# Fitting a nanobody to a DUF222 protein

A surface that mixes charged, polar and oily groups poses a chemical problem: a binder must cover the oily parts while compensating any polar group it takes away from water. Here a nanobody faces such a site, largely helical, on a DUF222 domain-containing protein from Actinomadura. All structures and binding outcomes are computed, not measured.

Target: MAQAETQPPDSDPHLADELKNEAADWLVGLALRCDDRGYVERWCLRIGNGLPPGHPLLGLSALCVGHLSRRFGVVSDEARALVEELAARCERDPSDVDGNALSGLEDVHSYAPRRP

Starting binder: QVQLAETGGGLVQPGGARTLSCAASESISSIALLGWYRQAPGKPRELVAEIYNNDSTYYGDSLKGRFTISRDNAANTVNLQMNNLAPEDTALYYCNAQEMVGFRFYAYWGQGTQVTVSS

In silico complex, binder last:
Amino acid sequence: MAQAETQPPDSDPHLADELKNEAADWLVGLALRCDDRGYVERWCLRIGNGLPPGHPLLGLSALCVGHLSRRFGVVSDEARALVEELAARCERDPSDVDGNALSGLEDVHSYAPRRP
Amino acid sequence: QVQLAETGGGLVQPGGARTLSCAASESISSIALLGWYRQAPGKPRELVAEIYNNDSTYYGDSLKGRFTISRDNAANTVNLQMNNLAPEDTALYYCNAQEMVGFRFYAYWGQGTQVTVSS
Repeated sequence: MAQAETQPPDSDPHLADELKNEAADWLVGLALRCDDRGYVERWCLRIGNGLPPGHPLLGLSALCVGHLSRRFGVVSDEARALVEELAARCERDPSDVDGNALSGLEDVHSYAPRRP
Repeated sequence: QVQLAETGGGLVQPGGARTLSCAASESISSIALLGWYRQAPGKPRELVAEIYNNDSTYYGDSLKGRFTISRDNAANTVNLQMNNLAPEDTALYYCNAQEMVGFRFYAYWGQGTQVTVSS
């Protein structure tokens, strides 16, 4: 895991931004380059179901499932449900989940539609 | 730091049931996910179940719908109900927590509790 370090929360605003960008780059990198779809989906599920309202990785987790749908043409029922819920939360309150969730939903519906 | 303590292991007859419990030293309502893993002799550790902060669940592929994870925020515990146990379920069962502080993930493990299904 990219974030194995056990450090206290940083009070330096510049370092906090670096850690946010590092976590985002790590998750996006997995979604774009890791060939183990299930592994990446599990991290998206952990992040999207586990973090509090307003956390910037929430929408990103949905976007990353969208990336998986583009790459693999399929996502699990659990990952689809995650994206649908996060997108619904974004529509109710964009300060809860940002617009990345809507982009993720579009990708899932376009590239990994449910089979009849 | 989160301390985790498993209970509920022991010897059980094939077809039997057992509930494992994991007590946490800190409030589980602030923990991103809690889970159960198991390790049989000579095999790699495998995921049994995870439960997330929003109560969604995820189960490992090998469980055939026989196991249920749940949490009790008032008791500060996460539980694993195991039904229709078979000898292949014999393993050391570990409680696991993943805490996200800011943008970093921290993993915590219990010492494990042994479940043995007699042949």

Numbering is sequential along each chain, not by an antibody scheme. Each variant is made from and compared with the reference, the best design so far.

## Arginine 104 to alanine, phenylalanine 105 to aspartate

Applied to this binder, these swaps are predicted to be highly detrimental. In the reference's CDR3 loop, Arg104 rests against target Leu19, and Phe105 against target Trp43 and Ile47. The variant cannot be placed reliably. A carboxylate probably suits this oily patch poorly, but neither swap is isolated, and both are dropped.

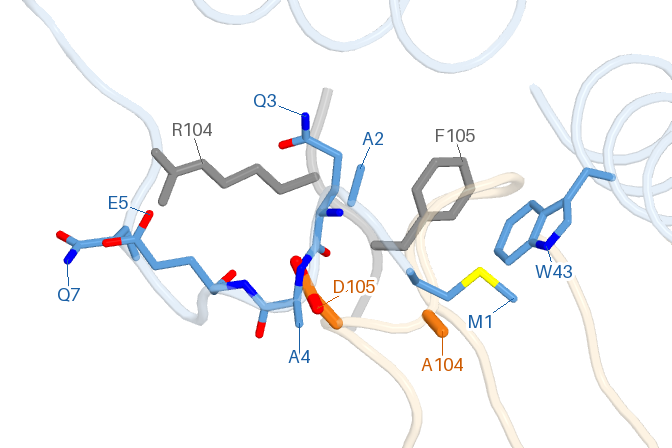
Arginine 104 to alanine and phenylalanine 105 to aspartate, overlaid on the earlier pose near target Glu5 and Trp43, with old side chains gray, new ones orange and target residues blue. Dashes in these pictures mark polar contacts in a single prediction; the discussion ignores those that don't recur across predictions.

## Phenylalanine 103 to tyrosine

The tyrosine 103 form is predicted to grip the target about as tightly. Either ring at this CDR3 position touches target Leu19, Lys20, His55, Pro56 and Leu57, so the hydroxyl seems to add little. Phe103 stays.

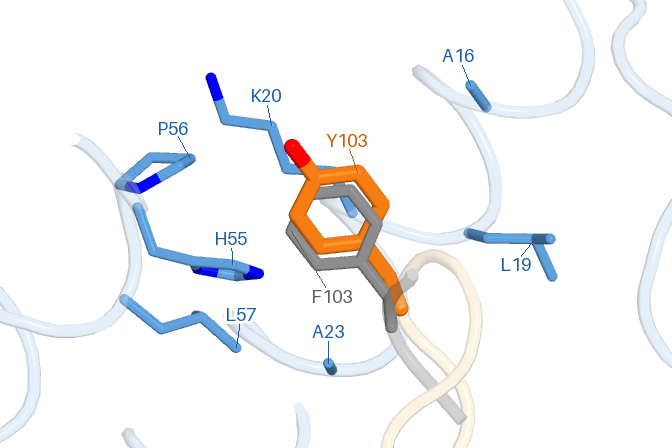
Phenylalanine 103 to tyrosine, with target Leu19, His55 and Leu57.

## Serine 56 to asparagine

With serine 56 changed to asparagine, the binder is expected to bind much as before. In CDR2, Ser56 only grazes target Asn49, whereas the longer amide lies against it and forms a hydrogen bond. That bond may merely replace one with water. Ser56 stays.

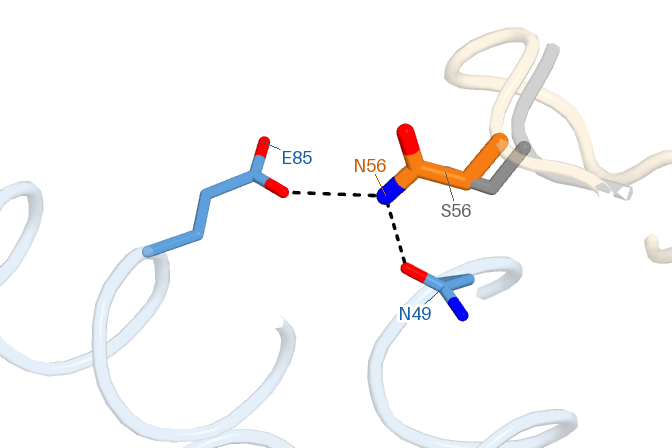
Serine 56 to asparagine, with target Asn49 and Glu85.

## Asparagine 53 to arginine

The arginine 53 variant should, by prediction, bind more tightly than the reference. This CDR2 position keeps its contact with target Gly50 and now reaches target Pro52, plausibly because arginine's long chain can cover the proline ring. The variant becomes the reference.

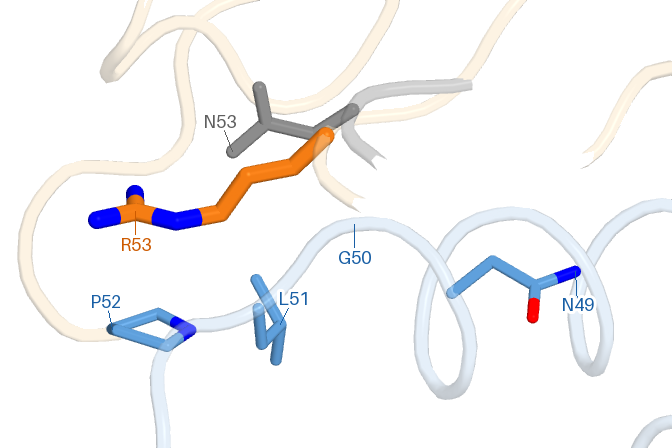
Asparagine 53 to arginine, with target Gly50 and Pro52.

## Valine 101 to tyrosine, phenylalanine 103 to isoleucine

Consider this CDR3 pair, which worsens predicted binding. Val101 skims target Pro9, while Tyr101 meets target Pro8. Ile103 touches target Glu22 and Ala23 but gives up the ring's contacts with Leu19, Lys20 and His55 through Leu57. Hydrogen bonds from binder Gly102 and Tyr106 also disappear. Losing the ring is a plausible, unisolated cause. Neither swap is kept.

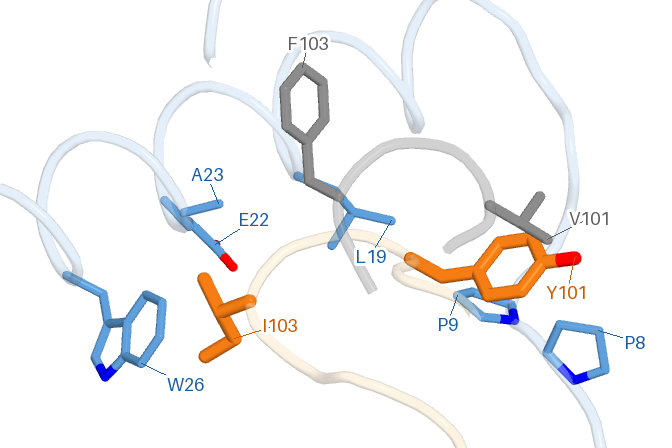
Valine 101 to tyrosine and phenylalanine 103 to isoleucine near target Pro8, Glu22 and Ala23, with the old binder overlaid on the new pose.

## Phenylalanine 105 to leucine

Leucine at position 105 is predicted to be detrimental. It keeps target Trp43 but loses Ile47, and the binder shifts, separating its Tyr37 and Glu50 from target Arg42. Hydrophobicity alone appears insufficient without the ring's size and shape. Phe105 stays.

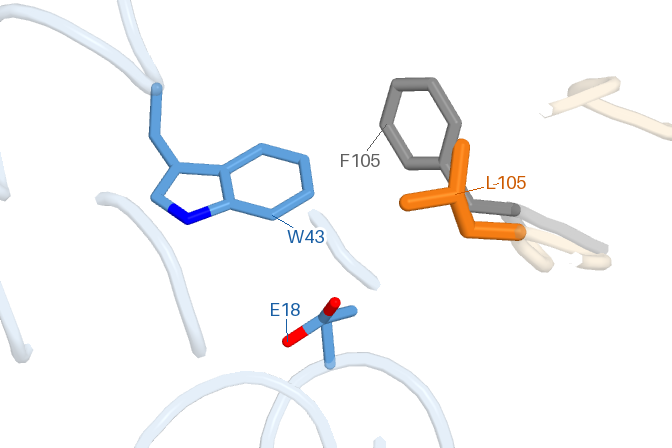
Phenylalanine 105 to leucine near target Glu18 and Trp43, with the old binder overlaid on the new pose.

## Arginine 53 to valine

The valine 53 form is modelled to grip far less tightly. It touches target Gly50 but no longer Pro52. The polar links to target Arg42 vanish, as does the backbone hydrogen bond between binder Asn54 and target Asn49. A short, branched side chain may both lack reach and unsettle the loop. Arg53 stays.

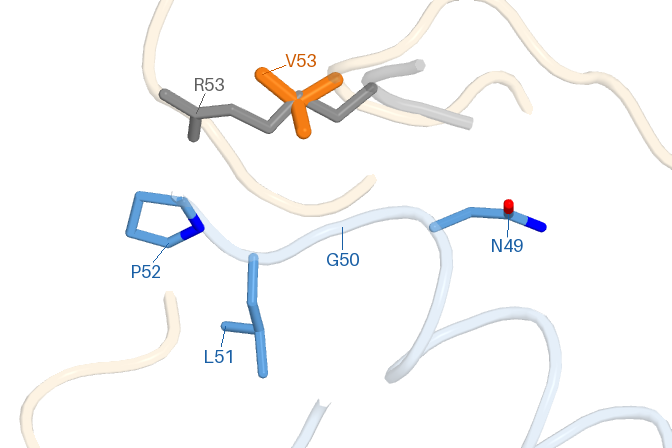
Arginine 53 to valine, with target Asn49 through Pro52.

## Phenylalanine 103 to tyrosine, arginine 104 to phenylalanine

Carrying both swaps, the binder is predicted to bind less readily. Tyr103 preserves the ring's contacts, while position 104 trades its salt bridge with target Glu5, present in this reference, for contact with target Leu19. Since Tyr103 alone is neutral in the starting design, suspicion falls on Phe104. Both are dropped.

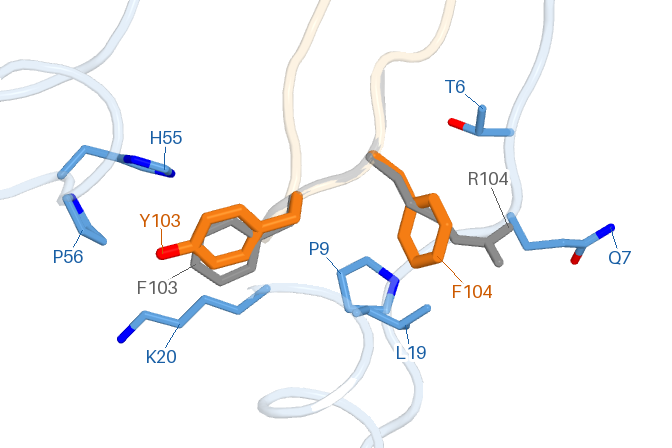
Phenylalanine 103 to tyrosine and arginine 104 to phenylalanine, with target Leu19, Lys20 and His55.

## Tyrosine 58 to glutamate

The glutamate 58 variant is expected to bind less tightly than the reference. In CDR2, Tyr58 lies against target Arg42, Leu45 and Glu78. Glutamate loses Arg42 and brings a like charge close to Glu78, which suggests repulsion. Binder Glu50 also loses its salt bridge to target Arg42. Tyr58 stays.

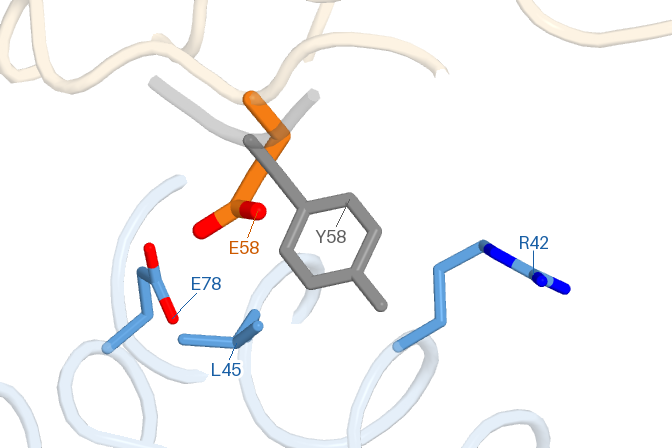
Tyrosine 58 to glutamate, with target Arg42, Leu45 and Glu78.

## Asparagine 54 to glutamate, tyrosine 106 to glutamate

Consider these swaps, which greatly worsen computed binding. Position 54 loses its hydrogen bonds to target Asn49. Tyr106 lies along target Glu5 through Pro8 and bonds to the Gln7 backbone, whereas Glu106 only brushes Glu5. Elsewhere, binder Ser56 gains a hydrogen bond and Gly102 loses one. Either swap could be responsible, and neither is kept.

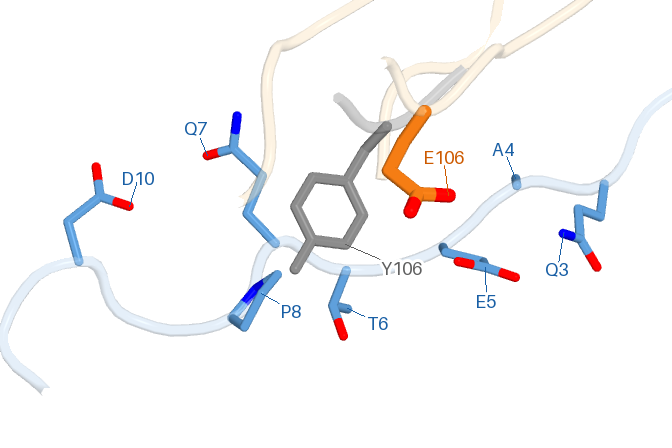
Tyrosine 106 to glutamate, with target Glu5 through Pro8.

## Glutamine 98 to valine

Applied to this binder, glutamine 98 to valine is predicted to be beneficial. Gln98, in CDR3, only grazes target Trp43 and Arg46, and valine makes no lasting contact, so the effect is probably indirect. The binder shifts: its Phe103 gains a backbone hydrogen bond with target Ala23, and its Phe105 reaches target Leu19 and Ala23, although the polar links to target Arg42 break. Branched valine may favor a loop shape that seats these rings better. This is the new reference.

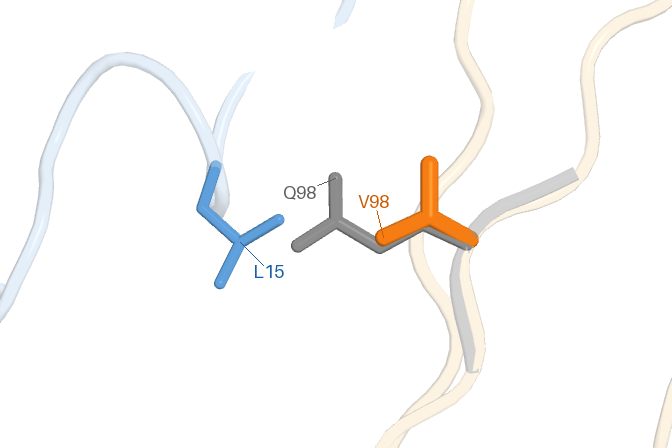
Glutamine 98 to valine and target Leu15, with the old binder overlaid on the new pose.

## Asparagine 54 to threonine

The threonine 54 form is predicted to grip far less tightly. Threonine keeps the hydrogen bonds to target Asn49, and binder Arg53 even adds one, so local contacts do not explain the loss. The binder does shift, parting its Phe105 from target Leu19, which may contribute. Asn54 stays.

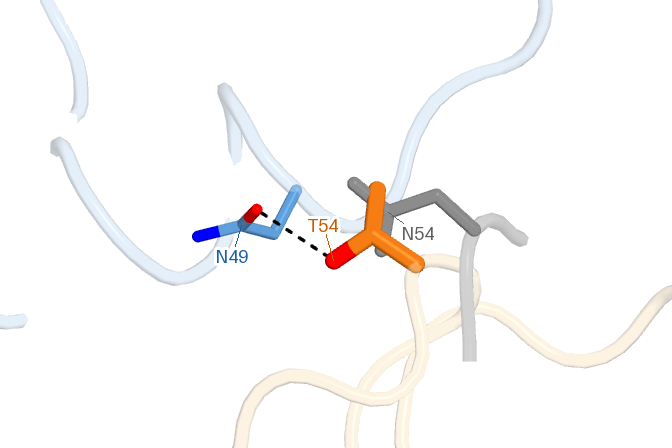
Asparagine 54 to threonine, with target Asn49.

## Tyrosine 52 to valine

With tyrosine 52 changed to valine, the binder is expected to bind far less readily. The CDR2 ring spans target Arg46 and Asn49, about a helical turn apart. Valine reaches only Asn49 and the binder moves, suggesting that the ring braces it against the helix. Tyr52 stays.

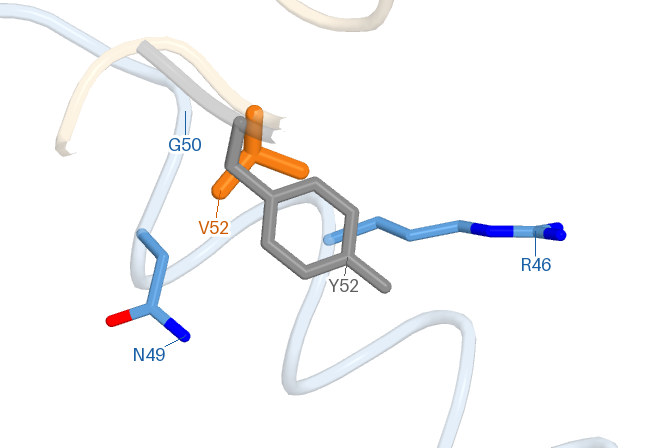
Tyrosine 52 to valine, with target Arg46 and Asn49.

## Valine 98 to serine

The serine 98 variant should, by prediction, bind far less tightly than the reference. Neither residue steadily touches the target, yet the binder shifts. Its Phe105 leaves target Leu19 and Ala23, and its Tyr58 leaves target Arg42. Gains elsewhere, including a salt bridge from binder Glu50 to that arginine, evidently fail to compensate. This again suggests a shaping role for Val98, which stays.

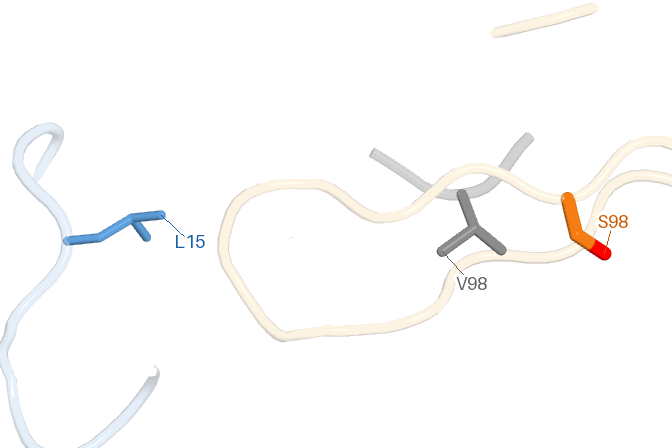
Valine 98 to serine, with target Leu15.

## Alanine 32 to valine, serine 56 to arginine

Consider this pair, which improves predicted binding. In CDR1, Val32 touches target Gly50 just as alanine does. Arg56 keeps serine's contact with target Asn49, adds a hydrogen bond to it and forms a salt bridge with target Glu85. Binder Met100 also gains target Leu57. The salt bridge is an attractive explanation, but neither swap is tested alone. Both enter the reference.

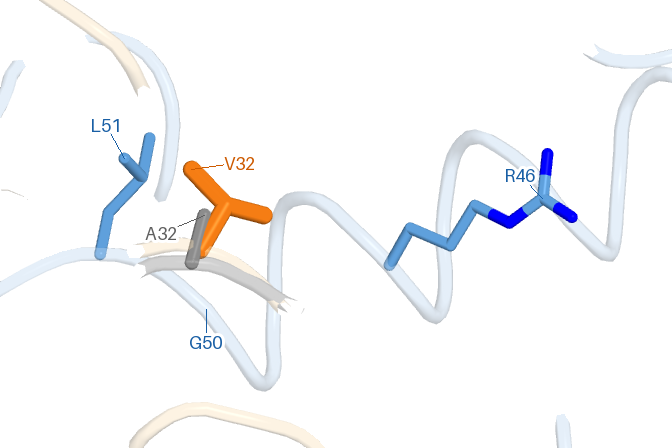
Alanine 32 to valine, with target Arg46, Gly50 and Leu51.

## Tyrosine 52 to leucine, arginine 53 to isoleucine

Together, these swaps are predicted to be highly detrimental. In the reference, Tyr52 covers target Arg46 and Asn49, and Arg53 covers target Gly50 through Pro52. The variant has no dependable placement, so its contacts are unknown, but the result echoes the valine swap at each position. Both are dropped.

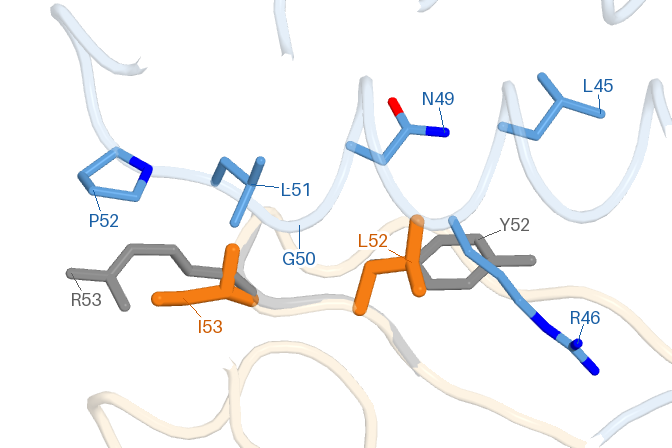
Tyrosine 52 to leucine and arginine 53 to isoleucine, overlaid on the earlier pose near target Arg46, Asn49 and Pro52.

## Alanine 107 to aspartate

The aspartate 107 form is modelled to grip about as tightly. Neither side chain at this CDR3 position holds a target contact, which may explain the tolerance, although binder Arg104 loses its hydrogen bond to the target's Lys20 backbone. Ala107 stays.

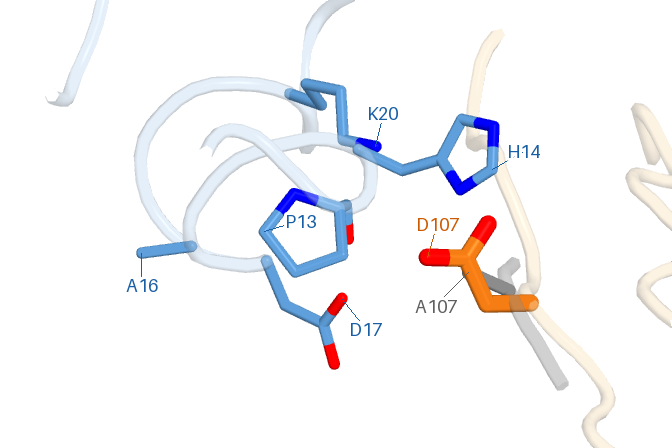
Alanine 107 to aspartate, with target His14, Asp17 and Lys20.

## What this target wants from a binder

The best design carries alanine 32 to valine, asparagine 53 to arginine, serine 56 to arginine and glutamine 98 to valine. Its interface is confidently modelled, and its predicted binding is far better than the starting binder's.

Final binder: QVQLAETGGGLVQPGGARTLSCAASESISSIVLLGWYRQAPGKPRELVAEIYRNDRTYYGDSLKGRFTISRDNAANTVNLQMNNLAPEDTALYYCNAVEMVGFRFYAYWGQGTQVTVSS

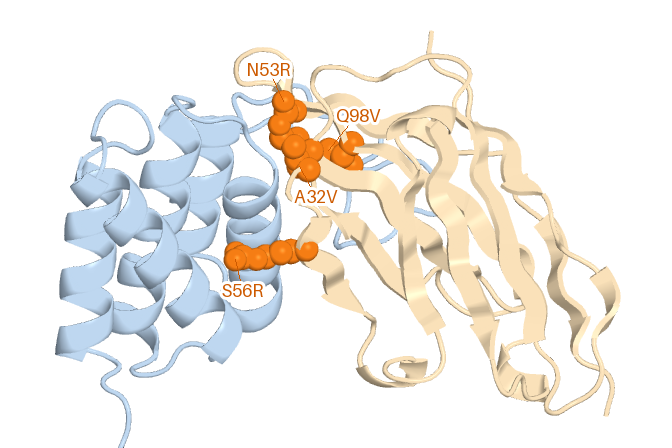
The final complex, with the target pale blue, the binder pale orange and side chains changed from the start as orange spheres.

In the binder's CDR2, the predictions favor an aromatic Tyr52 across target Arg46 and Asn49, a long Arg53 reaching target Pro52, the small amide of Asn54 at target Asn49, and Tyr58 against target Arg42. Charges pair where binder Glu50 meets target Arg46, and where binder Arg56, favored together with Val32, meets target Glu85.

In CDR3, they favor rings over the hydrophobic patches: phenylalanine or tyrosine at 103 against target His55 through Leu57, and phenylalanine at 105 among target Leu19, Ala23, Trp26, Trp43 and Ile47. Binder Val98 appears to position these rings without itself holding the target.

The predictions disfavor aliphatic replacements at binder positions 52, 53 and 105, threonine at 54, serine at 98, and an acid at 58 beside target Glu78. An added hydrogen bond or salt bridge does not by itself ensure better predicted binding, particularly when the aromatic contacts slip.